Researcher: The target is a bacterial GGDEF domain-containing protein.

Target sequence: MEFSNDGIRDSLTGLMAPSLFYESADRLRSWADRKGESLALIAIDAENCDADQLISVARGMTAELRGGDLLTRIGQQKFALLLLGDRSSAGHVIFRLENTIKPRLSFRSIELDQGESIASALNRLNI

Starting binder: SDREDDMMKVALPLKYGRILADKLKAEGKSEREVLEAGRTFYDIADAAIDKMTVDEYEAFLKGLV

Predicted complex (target, then binder):
């Protein structure tokens, strides 16, 4: 299954494309640093999901997130979610997604360190 | 609250940036043109986010698209 996008939107799910996610994430990190706010990054693995399930997963996650949360499909069956919040906030979001999204998903999360780049945070989650 | 206003503020550029992109695509702009306009919009939005209230910010962004 080919992973493709037009640099703005993921062709399969309609989520923001990875390049837009990276740019938006950098802006959010800069803003959060100025405000002293925490950021959390969540890696979401949807292994064994077919294309229709990936669309459904993306739609379901979008319905549970705030408009300022950044969600992208960063690989064929992988999503990245950046949200304004600490580790506790990430935990509440994961709990909600686990109890709402039908296919079983795997979640890993970190809270970004002060001044940590988005690239560093992605690397810590191996995505 | 100030946190709720801040959360709304960070959502507003994404909302209006998407509207801008959809509008330009509907006008027949190339993918490159849409990406360049989007980057300009987001840079302007980022520069303004701390300079006004959430209501003023929404009106400002709406006027750019």
């Amino acid at each position: 299954m080919e992973f493709s996008n037009d640099g703005i939107r993921d062709s399969l799910t309609g989520l923001m494309a990875p390049s837009l996610f990276y740019e938006s994430a950098d802006r959010l990190r800069s803003w959060a640093d100025r405000k002293g706010e925490s950021l959390a990054l969540i890696a979401i693995d949807a292994e064994n999901c077919d294309a229709d399930q990936l669309i459904s997963v993306a739609r379901g996650m979008t319905a549970e997130l705030r408009g300022g949360d950044l969600l992208t499909r960063i690989g064929q069956q992988k999503f990245a979610l950046l949200l304004l919040g600490d580790r506790s906030s990430a935990g509440h979001v994961i709990f909600r997604l686990e109890n709402t999204i039908k296919p079983r998903l795997s979640f890993r999360s970190i809270e970004l360190d002060q001044g940590e780049s988005i690239a560093s945070a992605l690397n810590r989650l191996n995505i | 609250s100030d946190r709720e206003d801040d959360m709304m503020k960070v959502a507003l550029p994404l909302k209006y940036g998407r509207i801008l992109a959809d509008k330009l695509k509907a006008e027949g702009k190339s993918e490159r043109e849409v990406l360049e306009a989007g980057r300009t919009f987001y840079d302007i939005a980022d520069a303004a986010i701390d300079k006004m209230t959430v209501d003023e910010y929404e009106a400002f962004l709406k006027g750019l698209v």

Modeller: All structures here, and every gain, loss or neutral effect, are computed rather than measured.

Researcher: What does D50Y do to the binder?

Modeller: It ranks far worse than the start. Asp50, in a loop, hydrogen-bonds to the target's Trp31 and forms salt bridges with its Lys35 and Arg34. The variant cannot be placed reliably, perhaps because bulky, uncharged tyrosine suits that basic patch poorly.

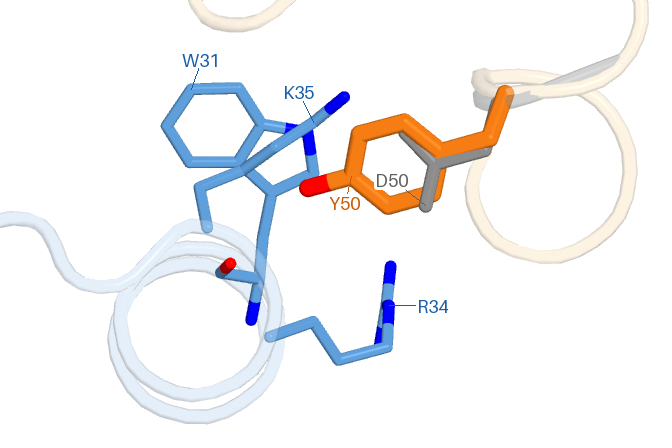
D50Y overlaid on the earlier pose, with the old side chain gray, the new one orange, and target Trp31, Arg34 and Lys35 blue. Here and below, any dashes link polar atoms that lie close in one sampled model; a bond that most other predictions lack is treated as absent in the text.

Researcher: And A11L with I49Y?

Modeller: The calculation strongly disfavors the pair. Ala11 sits against target Gly67, and Ile49 against target Trp31. Larger side chains may crowd these spots, but no dependable complex emerges, and neither change can be blamed alone.

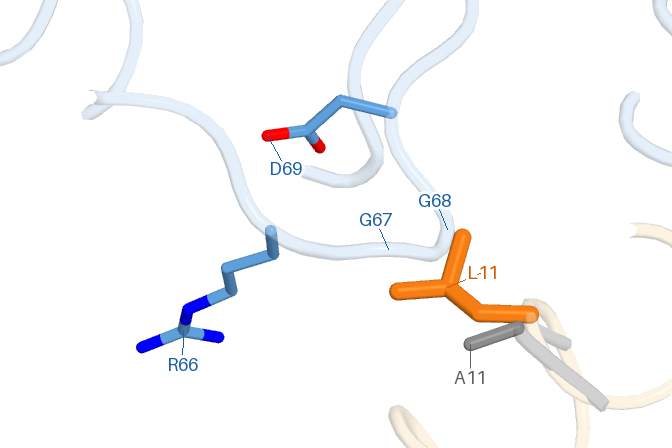
A11L on the earlier pose, beside target Arg66, Gly67 and Gly68.

Researcher: What about M7E and K25M?

Modeller: They are predicted to weaken binding greatly. Met7 lies against target Arg66 and Leu84, while Lys25 pairs with target Asp6. Both sites change chemistry, but the variant's placement is too uncertain to reveal the cause.

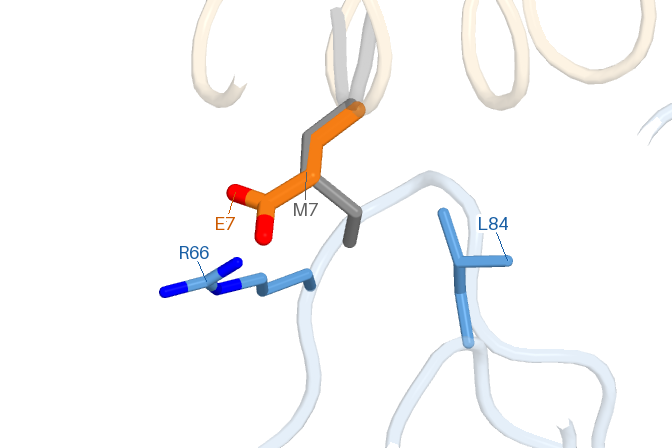
M7E on the earlier pose, near target Arg66 and Leu84.

Researcher: D6T together with M7I?

Modeller: This ranks far worse too. The binder's Asp6 rests on target Trp31, near the like-charged Glu37. Both replacements branch close to the backbone, which helices often disfavor, but without a trustworthy pose the contacts offer no explanation.

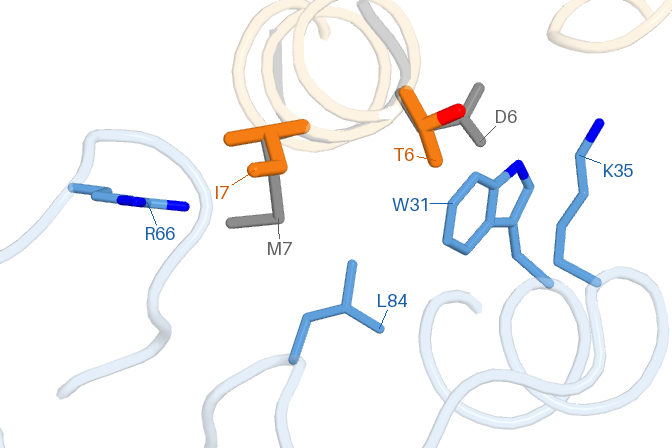
D6T and M7I on the earlier pose, with target Trp31, Lys35, Arg66 and Leu84.

Researcher: How do R3H and E31Y fare?

Modeller: The variant is far less likely to bind, by the model, so the start remains the working design. Arg3 pairs with target Glu37 and hydrogen-bonds to the target's Leu84 backbone; Glu31 lies near target Asp6. The new contacts are unresolved, leaving the cause open.

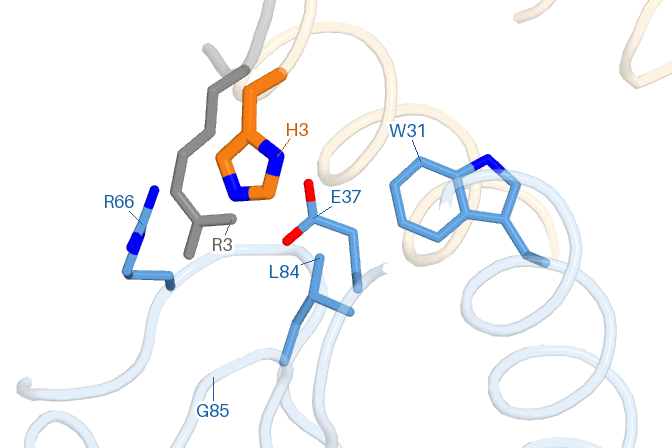
R3H near target Glu37, Arg66 and Leu84.

Researcher: What happens with G38V?

Modeller: It ranks far better and becomes the working design. Gly38, in the second helix, has no stable contact, whereas valine reaches target Leu20. It probably fills a hydrophobic gap, and replacing flexible glycine may steady the helix. Elsewhere, binder Asp6 gains a salt bridge to target Lys35, and binder Val10 and Pro13 engage target Arg27, though packing against target Arg66 and Leu28 recedes.

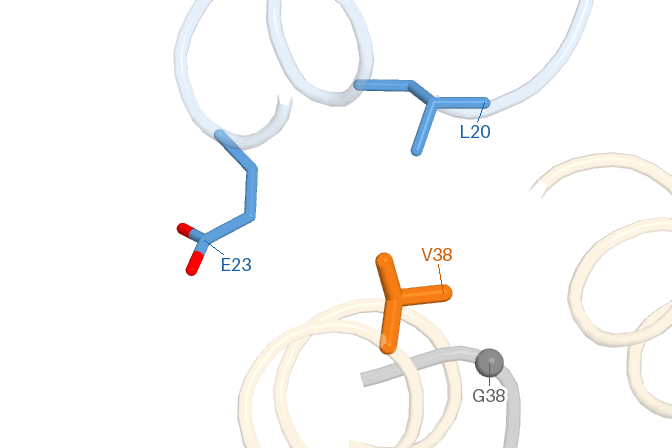
G38V beside target Leu20 and Glu23.

Researcher: And M7I with K25D?

Modeller: The pair is predicted to be neutral and is not kept. Isoleucine preserves methionine's contact with target Leu84. Asp25 still touches target Ile8, but replaces the salt bridge to target Asp6 with a like-charge encounter. Salt bridges from binder Asp22 and Asp50 also drop out; new packing against target Leu20 and Leu28 may compensate.

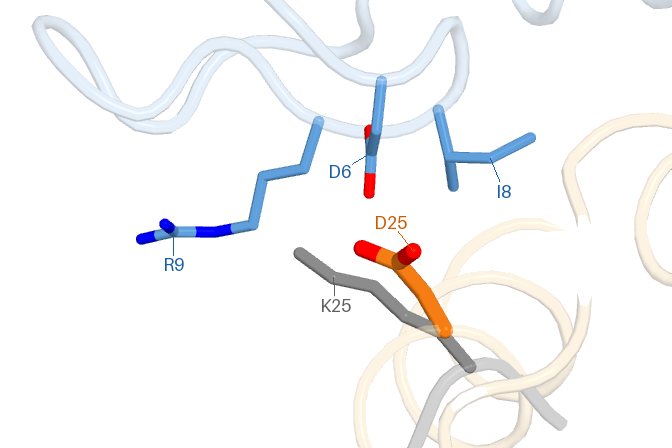
K25D near target Asp6, Ile8 and Arg9.

Researcher: What does E31A do?

Modeller: It ranks about the same. Glu31 touches target Gly7 and hydrogen-bonds to target Ser19, while alanine only grazes the surface, so those contacts seem to contribute little. Glu31 stays.

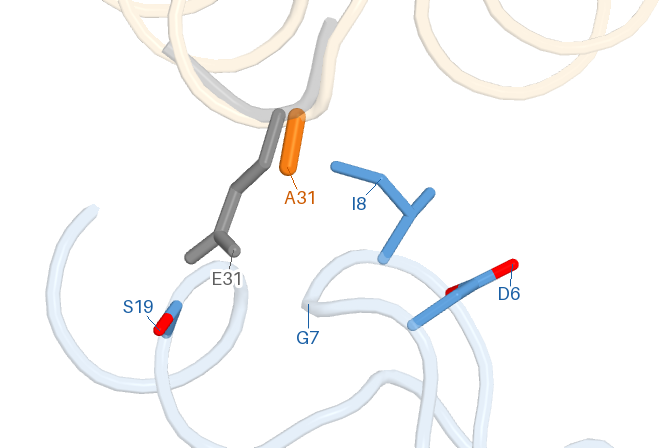
E31A beside target Gly7, Ile8 and Ser19.

Researcher: How about P13M with R18E?

Modeller: They are predicted to strengthen binding, and both join G38V in the working design. Arg18 sat close to the target's positive Arg9; glutamate forms a salt bridge there and still touches target Met16. Met13 contacts target Arg27 as proline did, but should suit the first helix better. Binder Leu14 also gains contact with target Leu28. Charge matching and helix stability are both plausible, and their shares cannot be separated.

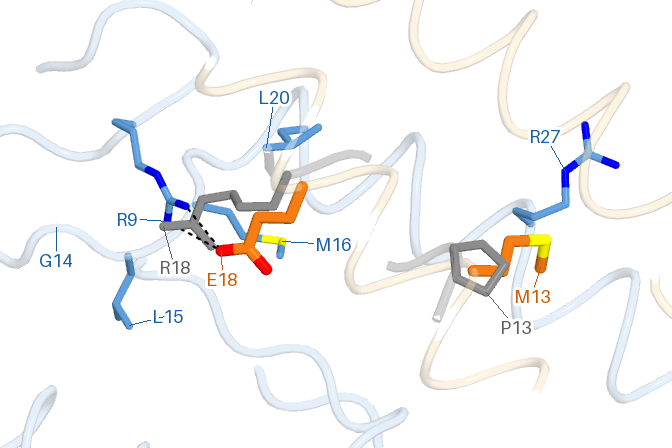
R18E and P13M with target Arg9, Met16 and Arg27.

Researcher: And D22E?

Modeller: The ranking hardly moves, so Asp22 stays. The longer glutamate keeps the salt bridge to target Arg9 and adds packing there, but binder Glu18 loses its packing against target Arg9 and Met16, possibly an even trade.

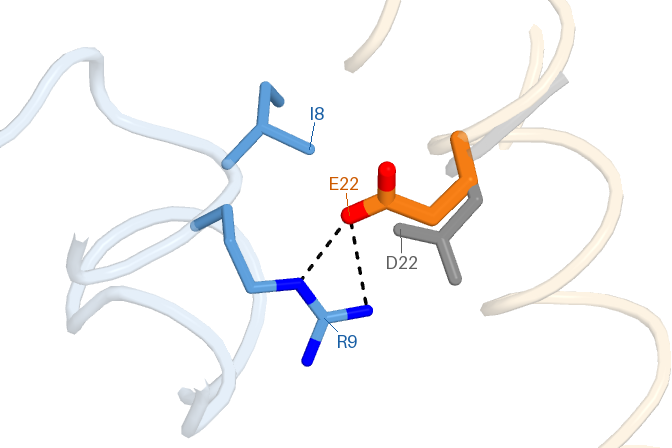
D22E beside target Ile8 and Arg9.

Researcher: What about V10A with Y42F?

Modeller: The calculation neither favors nor disfavors them, and neither is adopted. Alanine still reaches target Trp31. Phenylalanine loses tyrosine's hydrogen bond to target Ser24 but stays against Glu23, Ser24 and Arg27, suggesting that the packing suffices.

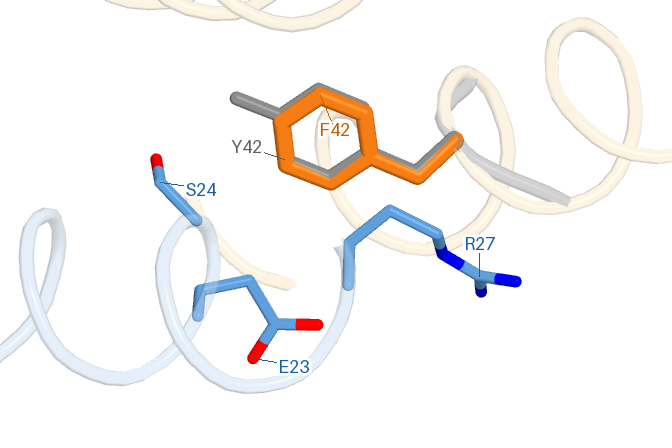
Y42F against target Glu23, Ser24 and Arg27.

Researcher: And V10A with E31A?

Modeller: This ranks level with the working design, which stands. Ala10 keeps the contact with target Trp31, and Ala31 exchanges target Gly7 and Ser19 for Ile8. Both positions appear to tolerate a small side chain.

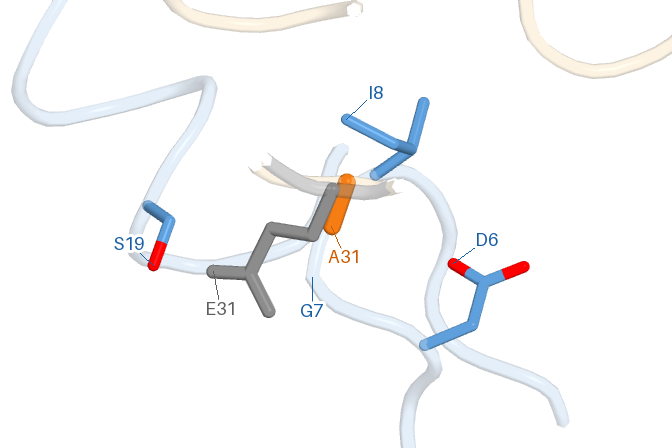
E31A near target Gly7, Ile8 and Ser19.

Researcher: What do M7K and L35G do?

Modeller: Their predicted effect is neutral, and neither is retained. Lys7 still touches target Leu84 and forms a salt bridge with target Glu37. Gly35 gives up leucine's contacts with target Ile8, Ser19 and Leu20. Gain and loss may cancel, or both may be small.

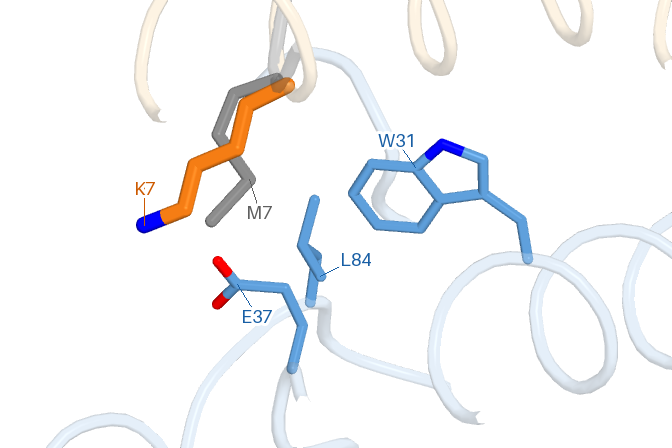
M7K with target Trp31, Glu37 and Leu84.

Researcher: E31W with Y42F?

Modeller: By the model, this is about as likely to bind, so it is set aside. The binder's new tryptophan lies against target Gly7 and Ile8 without the hydrogen bond to Ser19, and Phe42 preserves the ring contacts. Extra bulk at binder position 31 brings no evident benefit.

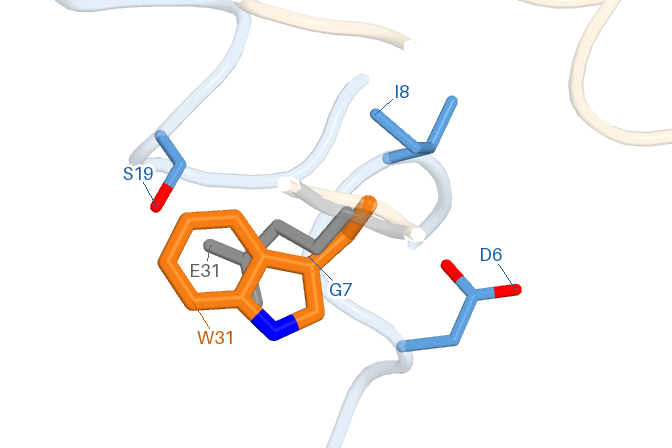
E31W beside target Gly7, Ile8 and Ser19.

Researcher: And E31A with Y42F?

Modeller: It ranks about the same and is not carried forward. Hydrogen bonds to target Ser19 and Ser24 both disappear, while Ala31 meets target Ile8 and Phe42 keeps its packing. Neither bond seems essential.

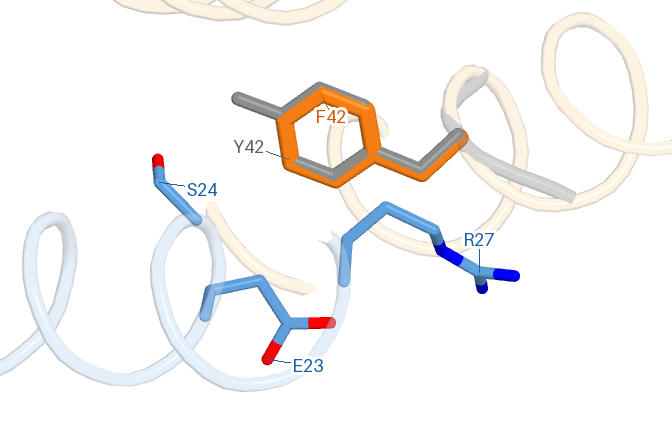
Y42F with target Glu23, Ser24 and Arg27.

Researcher: How does E18D fare?

Modeller: It is predicted to be neutral, so Glu18 stays. The shorter aspartate loses packing against target Arg9 and Met16 but keeps the Arg9 salt bridge. Charge appears to matter more than length here.

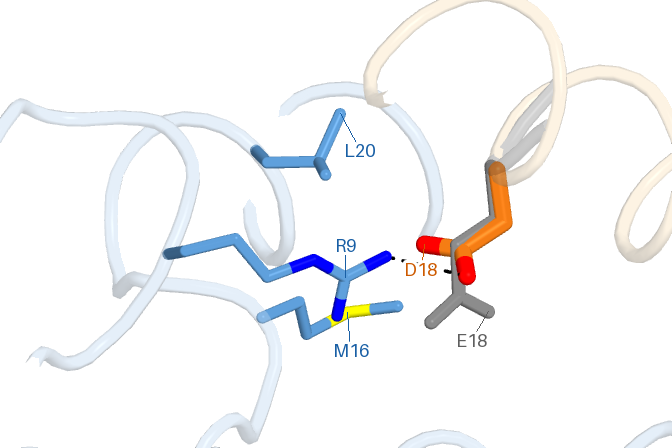
E18D near target Arg9 and Met16.

Researcher: What about R3S with E31A?

Modeller: The ranking is essentially unchanged, and the working design stands. Serine loses arginine's salt bridge and only brushes target Glu37, while Ala31 again meets target Ile8. That bridge looks dispensable in this background.

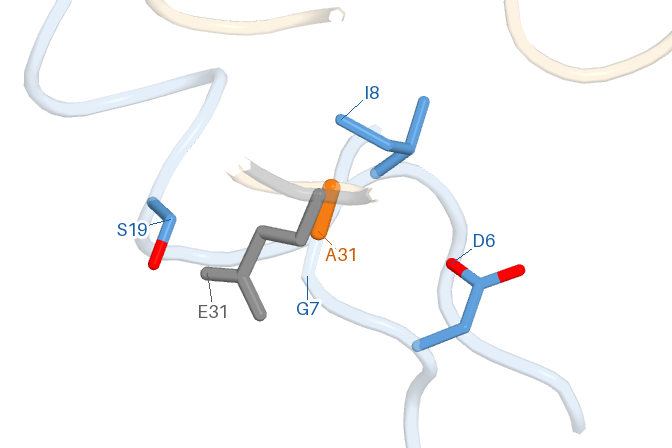
E31A with target Gly7, Ile8 and Ser19.

Researcher: And D6L with D43E?

Modeller: The calculation has no real preference, so neither is kept. Leu6 trades a salt bridge to target Lys35 for packing against Trp31 and Lys35. Glu43 loses aspartate's bridge to target Arg27 and scarcely contacts it. The added packing may offset those losses.

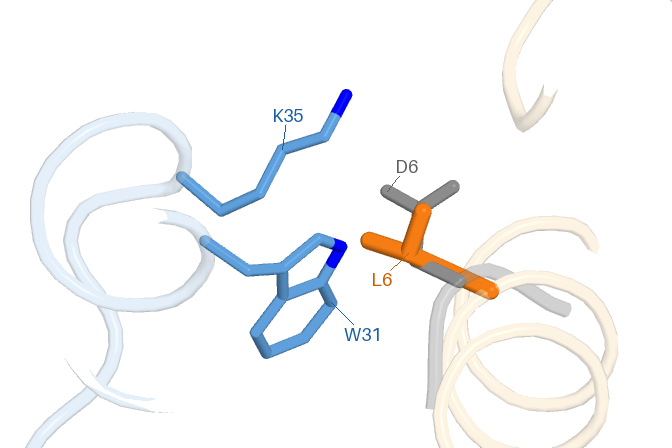
D6L beside target Trp31 and Lys35.

Researcher: What does Y42F do alone?

Modeller: It is predicted to be neutral, and Tyr42 stays. The ring still covers target Glu23, Ser24 and Arg27 without the Ser24 hydrogen bond. This isolates the hydroxyl, which appears to add little.

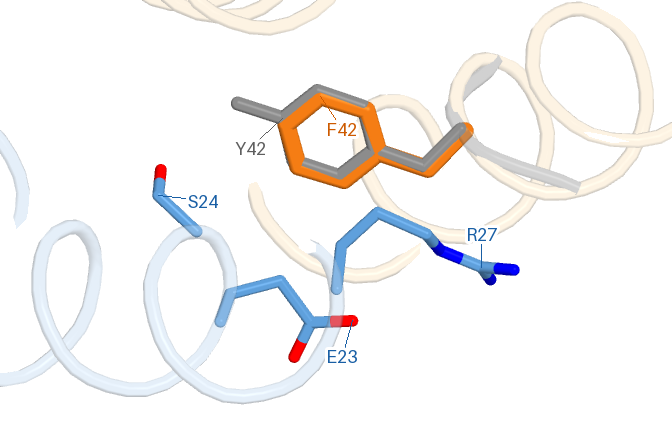
Y42F beside target Glu23, Ser24 and Arg27.

Researcher: Which design ranks best overall?

Modeller: The working design carrying G38V, P13M and R18E. It ranks far better than the start, and its interface is predicted with confidence.

Final binder: SDREDDMMKVALMLKYGEILADKLKAEGKSEREVLEAVRTFYDIADAAIDKMTVDEYEAFLKGLV

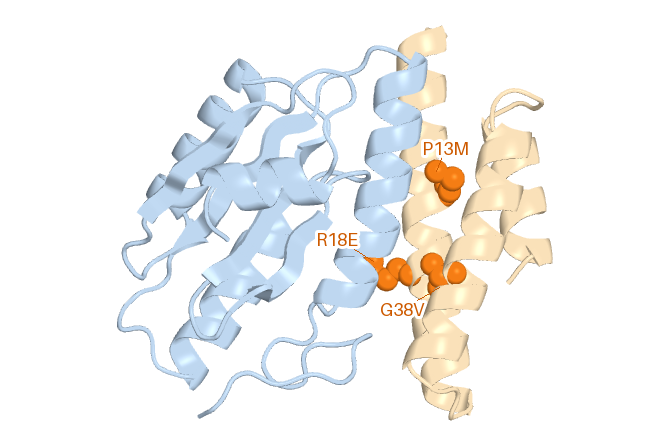
The final complex, with the target pale blue, the binder pale orange, and P13M, R18E and G38V as orange spheres.

Researcher: What does this target want from a binder?

Modeller: The predictions favor two helices with a hydrophobic centre and matched charges around it. The clearest preference is for valine over glycine at binder position 38, against target Leu20. An acid at 18 facing target Arg9 is favored together with methionine in place of proline at 13. Either acid serves at 18 or 22, and either tyrosine or phenylalanine at 42. Binder Leu14 supplies central packing, and Asp46 pairs with target Arg27 and Arg34, though neither is varied.

The predictions also favor keeping Asp50 by target Lys35, where tyrosine is strongly disfavored, and argue against enlarging binder positions 11 and 49 together. Positions 3, 6, 7, 25 and 31 accept substitutions once Val38 is present, but paired changes there rank far worse in the starting design, so that tolerance may depend on both the replacement and the rest of the interface.